# Editing a nanobody against an Aquabacterium DUF3297 protein

Target, a DUF3297 domain-containing protein from Aquabacterium: MSDNHAERPALPDHLAVDPRSPHHDRTVLAHDIGIRFNDKERHDVEEYCISEGWVKVAAGKTVDRKGRPLLIKLKGKVEVFYR

Starting nanobody, numbered sequentially: QVQLQESGGGLVQPGGSLRLSCAASGRFGIRSAMGWFRQAPGKGREFVASIRWISGRTDYTDSVKGRFTISRDNAKNTMYLQMNNLKPEDTATYYCARALDYDEIRYPSLVDHWGQGTQVTVSS

Modelled complex:
Amino acid sequence: MSDNHAERPALPDHLAVDPRSPHHDRTVLAHDIGIRFNDKERHDVEEYCISEGWVKVAAGKTVDRKGRPLLIKLKGKVEVFYR
Amino acid sequence: QVQLQESGGGLVQPGGSLRLSCAASGRFGIRSAMGWFRQAPGKGREFVASIRWISGRTDYTDSVKGRFTISRDNAKNTMYLQMNNLKPEDTATYYCARALDYDEIRYPSLVDHWGQGTQVTVSS
């Protein structure tokens, strides 16, 4: 499973962009994935979990001690799909 | 808050090369993209190249294909534009851009954040 073009793997329940996360999956992330949260498409999702019902997004203007935007978890209905 | 800082512009002769860098702060999501635009005097901002941040998939405007190469270093949060075989028509202010969604990176009105710009001048 090193092939990351036309073949579409099953979309995982949990997916993260952070390469240090156990939920990081470069094969899935190479595809054109859409994410809906509470029935509206979001473009800013960094991590999602369908079964637990949340997405993680940057907290807007809130930053950590190093000046990086904090992630916040938003609870709700998560749907993911290939485009 | 996202900040984008370009560097590497300058004056070169036709046929020369330059490498632009864009240091980015902030976070990138599943669908994020970065790109380069340029603006010559009296013209609008023109799409040059883009890269999907996570996958590395690239796209280029036709006039730069084969001469320019966009790349990124995820560990340094830095995007690059290697410009080879430069021509007078490449003279412009080059802007670093970020979009939350890679389907939006081509459209200036949908760009999420812009850099300050760096001047590239190719003297004839």

All structures and binding effects described here are computed, not measured.

## 1. Y102E

Problem: In the binder's CDR3, Y102 packs against and hydrogen-bonds to target D32. Can glutamate take its place?

Solution: The variant ranks far worse than the start, with no reliable pose. Glutamate removes the ring and probably repels D32, which already has binder D103 nearby.

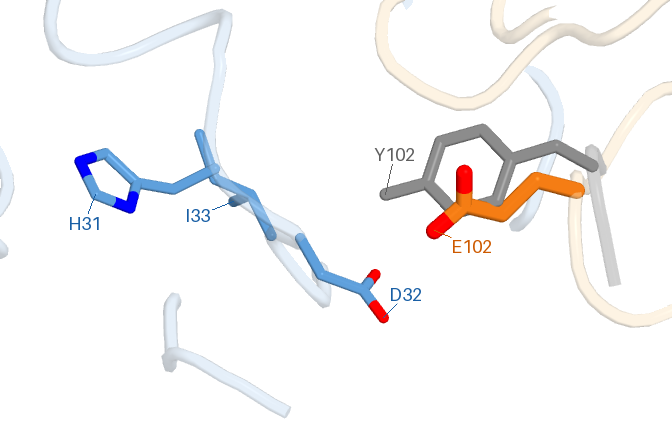
Y102E near target H31, D32 and I33, with the old side chain gray, the new one orange and the target blue. These views use one predicted model apiece and draw its polar contacts as dashes; some don't hold up in repeat predictions, and the text doesn't count them.

## 2. R27Y and S55G

Problem: Binder R27, in CDR1, forms a salt bridge with target E46 and lies against P69 and L71. Binder S55, in CDR2, touches target A30. What follows from editing both?

Solution: Predicted binding is essentially unchanged, and the start remains the running best. In a different pose, Y27 hydrogen-bonds to target E46 and packs against D18, G67 and P69, while G55 makes a backbone hydrogen bond with target L29. These contacts may offset the lost ones.

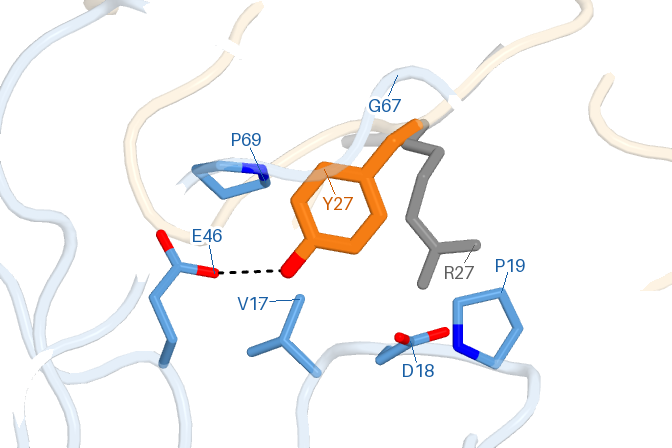
R27Y near target D18, E46, G67 and P69, with the old binder overlaid on the new pose.

## 3. G29D

Problem: Binder G29, in CDR1, only grazes target V17, V45 and E46. Is there room for aspartate?

Solution: Predicted affinity falls sharply, and no dependable pose emerges. The acid may crowd the loop or repel target D44 and E46.

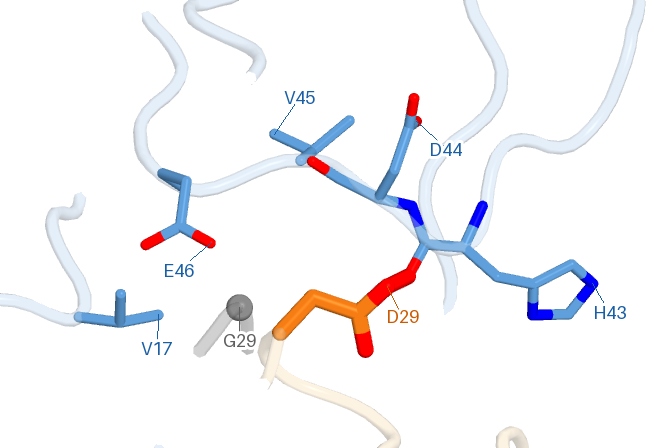
G29D near target V17, D44, V45 and E46.

## 4. G29E and S55D

Problem: What about a longer acid at binder G29, together with an acid at S55, which rests on target A30?

Solution: This variant ranks far worse and lacks a credible pose. The edits cannot be separated, though the result fits a dislike of acids at position 29.

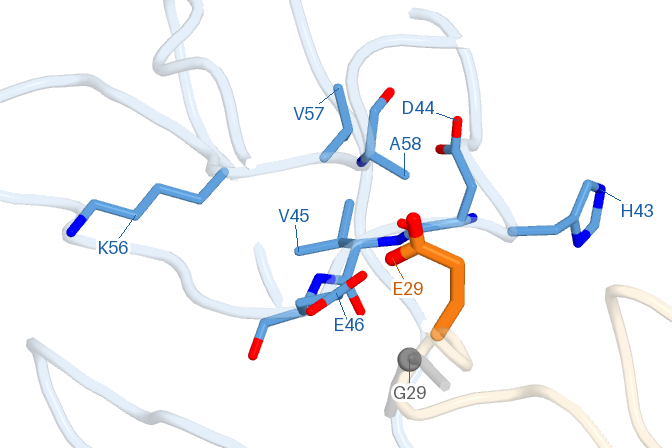
G29E near target D44, V45 and E46, overlaid on the earlier pose.

## 5. R27K and F28Y

Problem: Lysine keeps the charge that binder R27 offers target E46. Tyrosine adds a hydroxyl to binder F28, which brushes target V17 and E46. Are these conservative edits tolerated?

Solution: The pair is computed to be strongly unfavorable, leaving the pose uncertain. Lysine lacks arginine's flat guanidinium group, which may matter, but F28Y could also be responsible.

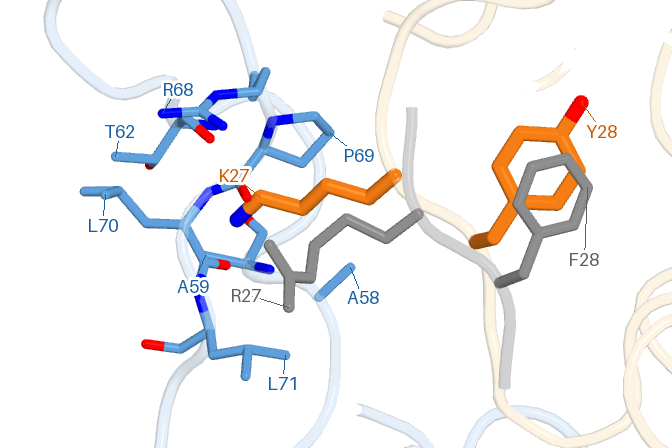
R27K and F28Y with target A58, P69 and L71, overlaid on the earlier pose.

## 6. R27Q

Problem: Can neutral glutamine replace binder R27 against target E46, P69 and L71?

Solution: Predicted binding is greatly reduced, with no well-defined pose. Glutamine forfeits the salt bridge and perhaps offers too little surface to compensate, as tyrosine may have done.

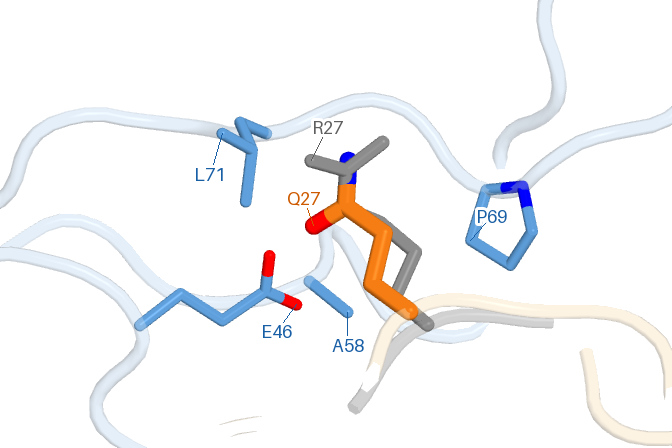
R27Q near target E46, P69 and L71, overlaid on the earlier pose.

## 7. R31D

Problem: Binder R31, in CDR1, forms a salt bridge with target D32 and hydrogen-bonds to the I33 backbone, but also lies against positively charged R83. What does reversing its charge do?

Solution: The variant ranks better and becomes the running best. The pose shifts, and D31 forms a salt bridge with target R83. It also packs against target H43 and hydrogen-bonds to it, including backbone to backbone.

Binder R52 and R57, in CDR2, now pair with target D32. Binder I30 gains target H43 while losing L29, E46 and Y48. The likely benefit is that repulsion becomes attraction while D32 still finds partners.

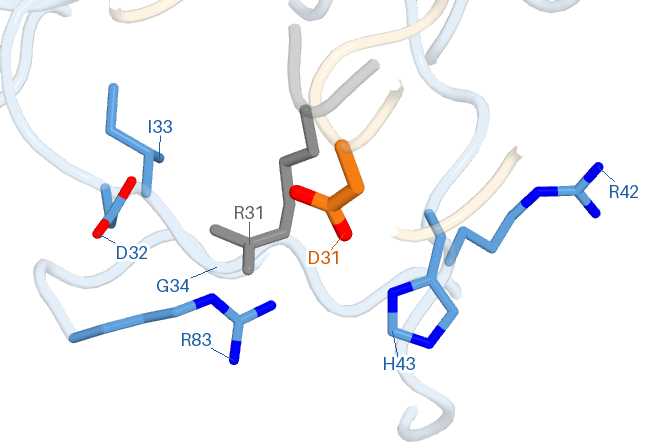
R31D near target D32, I33, H43 and R83.

## 8. F28R and S55R

Problem: Binder F28 skims target V17 and E46, and S55 meets target A30. How does the running best, now carrying D31, respond to arginine at both?

Solution: It ranks far worse, and the binder cannot be placed reliably. F28 might support the loop's shape, or position 55 might lack room.

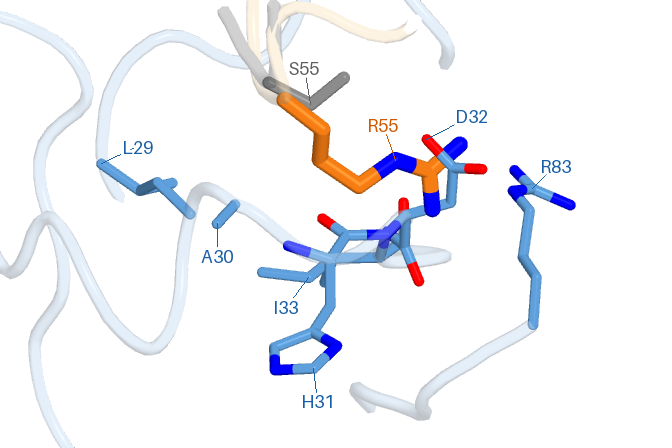
S55R near target L29, A30 and D32, overlaid on the earlier pose.

## 9. I30M and S55V

Problem: Binder I30, in CDR1, packs against target I35, H43 and V45 and shares a backbone hydrogen bond with V45. Do methionine here and valine at binder S55, beside target A30, suit these surfaces?

Solution: Predicted affinity falls steeply, without a trustworthy pose. Unbranched methionine may fit less snugly than isoleucine, although valine could contribute.

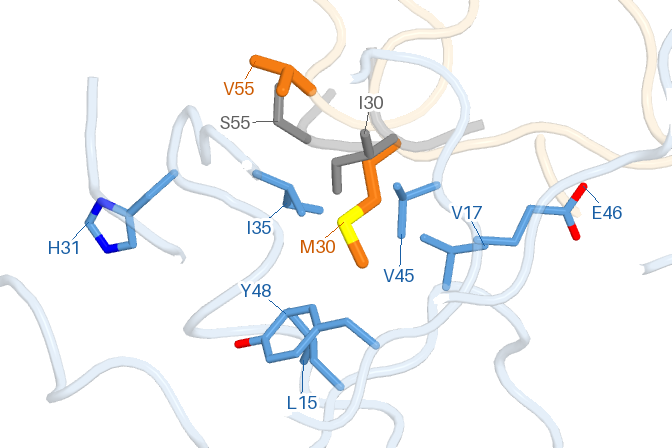
I30M and S55V with target V17, H31, I35 and V45.

## 10. R57S

Problem: Binder R57 forms a salt bridge with target D32, as does R52. Can it become serine?

Solution: The edit is computed to be highly unfavorable. S57 makes no lasting target contact, and binder Y102 loses the hydrogen bond it now makes with target R83. Serine, short and neutral, presumably cannot hold D32.

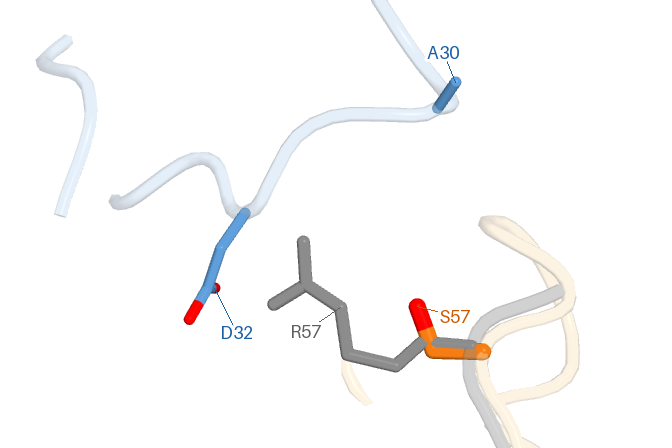
R57S near target A30 and D32.

## 11. I30T and D101T

Problem: Binder I30 sits against target I35, H43 and V45, and D101, in CDR3, also touches H43. Will threonine serve at both?

Solution: The variant ranks far worse and yields no convincing pose. Threonine keeps isoleucine's branching but brings a hydroxyl to a largely hydrophobic patch, a plausible cost. The share due to D101T is unknown.

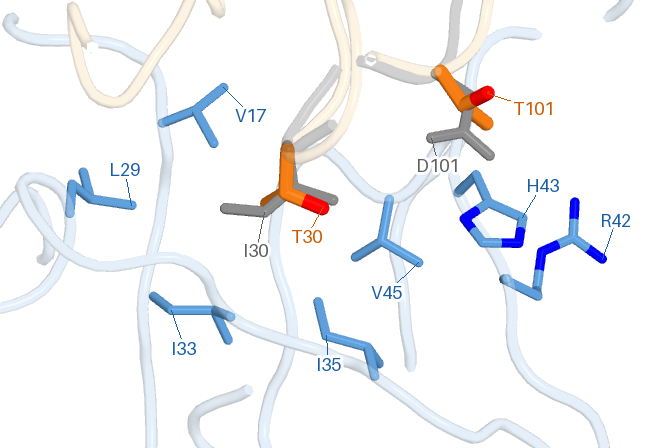
I30T and D101T with target I35, H43 and V45.

## 12. F28G and Y102L

Problem: Binder F28 makes slight contact with target V17 and E46, while Y102 hydrogen-bonds to target R83. What happens without both rings?

Solution: Predicted binding is much reduced, and the pose is unresolved. Leucine cannot make that hydrogen bond, and glycine may loosen CDR1. Either could matter.

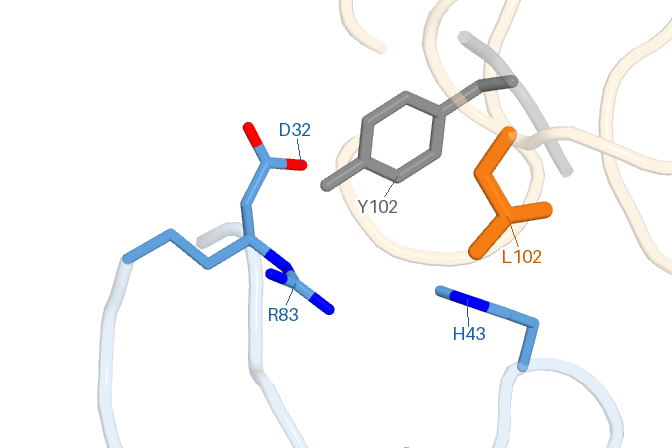
Y102L near target D32, H43 and R83, overlaid on the earlier pose.

## 13. R27L and R57H

Problem: Binder R27 and R57 pair with target E46 and D32, respectively. Can leucine and histidine stand in?

Solution: This combination ranks far worse, with no secure pose. Leucine is uncharged and histidine mostly so, probably costing both salt bridges.

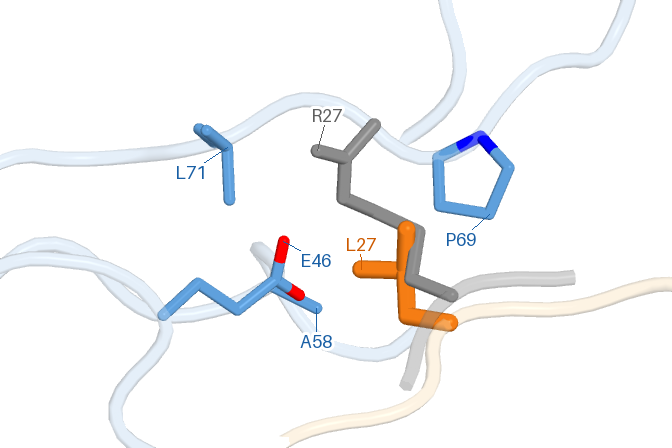
R27L near target E46, P69 and L71, overlaid on the earlier pose.

## 14. D31T

Problem: Binder D31 hydrogen-bonds to target H43 and pairs with R83. Is a small, neutral, polar residue enough?

Solution: Predicted affinity falls a long way, and no clear pose remains. Threonine cannot form the salt bridge, suggesting that aspartate's charge matters beyond the removal of arginine.

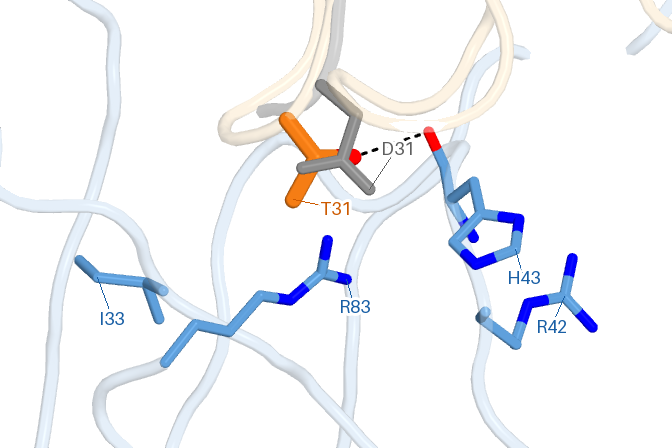
D31T near target H43 and R83.

## 15. I30A

Problem: Alanine could keep binder I30's backbone hydrogen bond to target V45. How much does the side chain's packing against I35, H43 and V45 matter?

Solution: The variant ranks far worse and has no reliable pose. A lone methyl group likely leaves the hydrophobic patch unfilled.

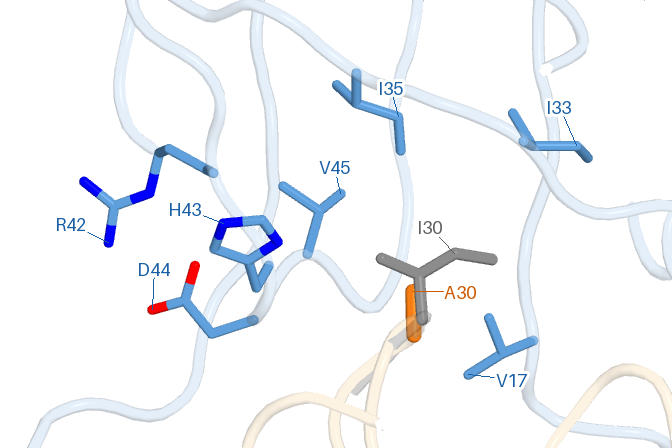
I30A near target I35, H43 and V45, overlaid on the earlier pose.

## 16. R57K and L100V

Problem: Binder R57 pairs with target D32, and L100, in CDR3, scarcely reaches target H43. What do lysine and valine change?

Solution: Predicted binding is improved, and both edits join D31 in the running best. K57 keeps the salt bridge and also packs against D32, while V100 rests against H43. A closer fit may explain the gain, but neither edit is tested alone.

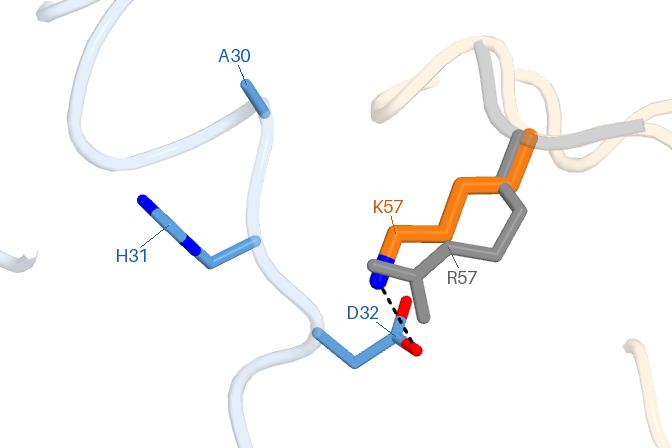
R57K near target A30, H31 and D32.

## 17. R27L

Problem: Binder R27 now packs against target E46, A58, P69 and L71, keeping its salt bridge with E46. With K57 in place, does leucine suit this mostly nonpolar patch?

Solution: The edit is computed to be very unfavorable, and the pose becomes uncertain. Hydrophobic packing without a polar partner for E46 seems insufficient.

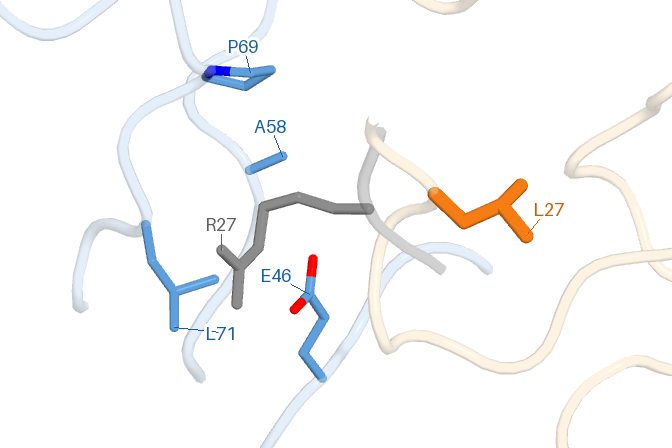
R27L near target E46, A58, P69 and L71, overlaid on the earlier pose.

## What this target wants from a binder

The best design overall carries R31D, R57K and L100V. It ranks far better than the start, and its predicted interface is moderately confident.

Its sequence is: QVQLQESGGGLVQPGGSLRLSCAASGRFGIDSAMGWFRQAPGKGREFVASIRWISGKTDYTDSVKGRFTISRDNAKNTMYLQMNNLKPEDTATYYCARAVDYDEIRYPSLVDHWGQGTQVTVSS

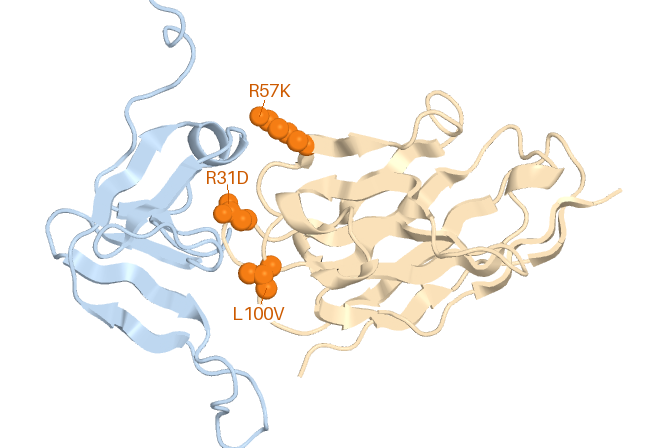
The final complex, with the target pale blue, the binder pale orange and the side chains that differ from the start as orange spheres.

The predictions favor matched charges around a hydrophobic contact. In CDR1, that means arginine at 27 for target E46, aspartate at 31 for target H43 and R83, and isoleucine at 30 against target V17, I35, H43 and V45. Tyrosine at 27 is tolerated alongside S55G, in a different pose.

In CDR2, they favor positive side chains, R52 and K57, facing target D32, with binder I54 against target V17 and L29, and S55 against A30. In CDR3, binder V100 and D101 rest on target H43, and Y102 offers target R83 a hydrogen bond.

They disfavor acids at binder 29 and 102, glutamine or leucine at 27, alanine at 30, arginine or threonine at 31, and serine at 57. Binder F28 is safest kept, though it is only ever edited alongside another residue.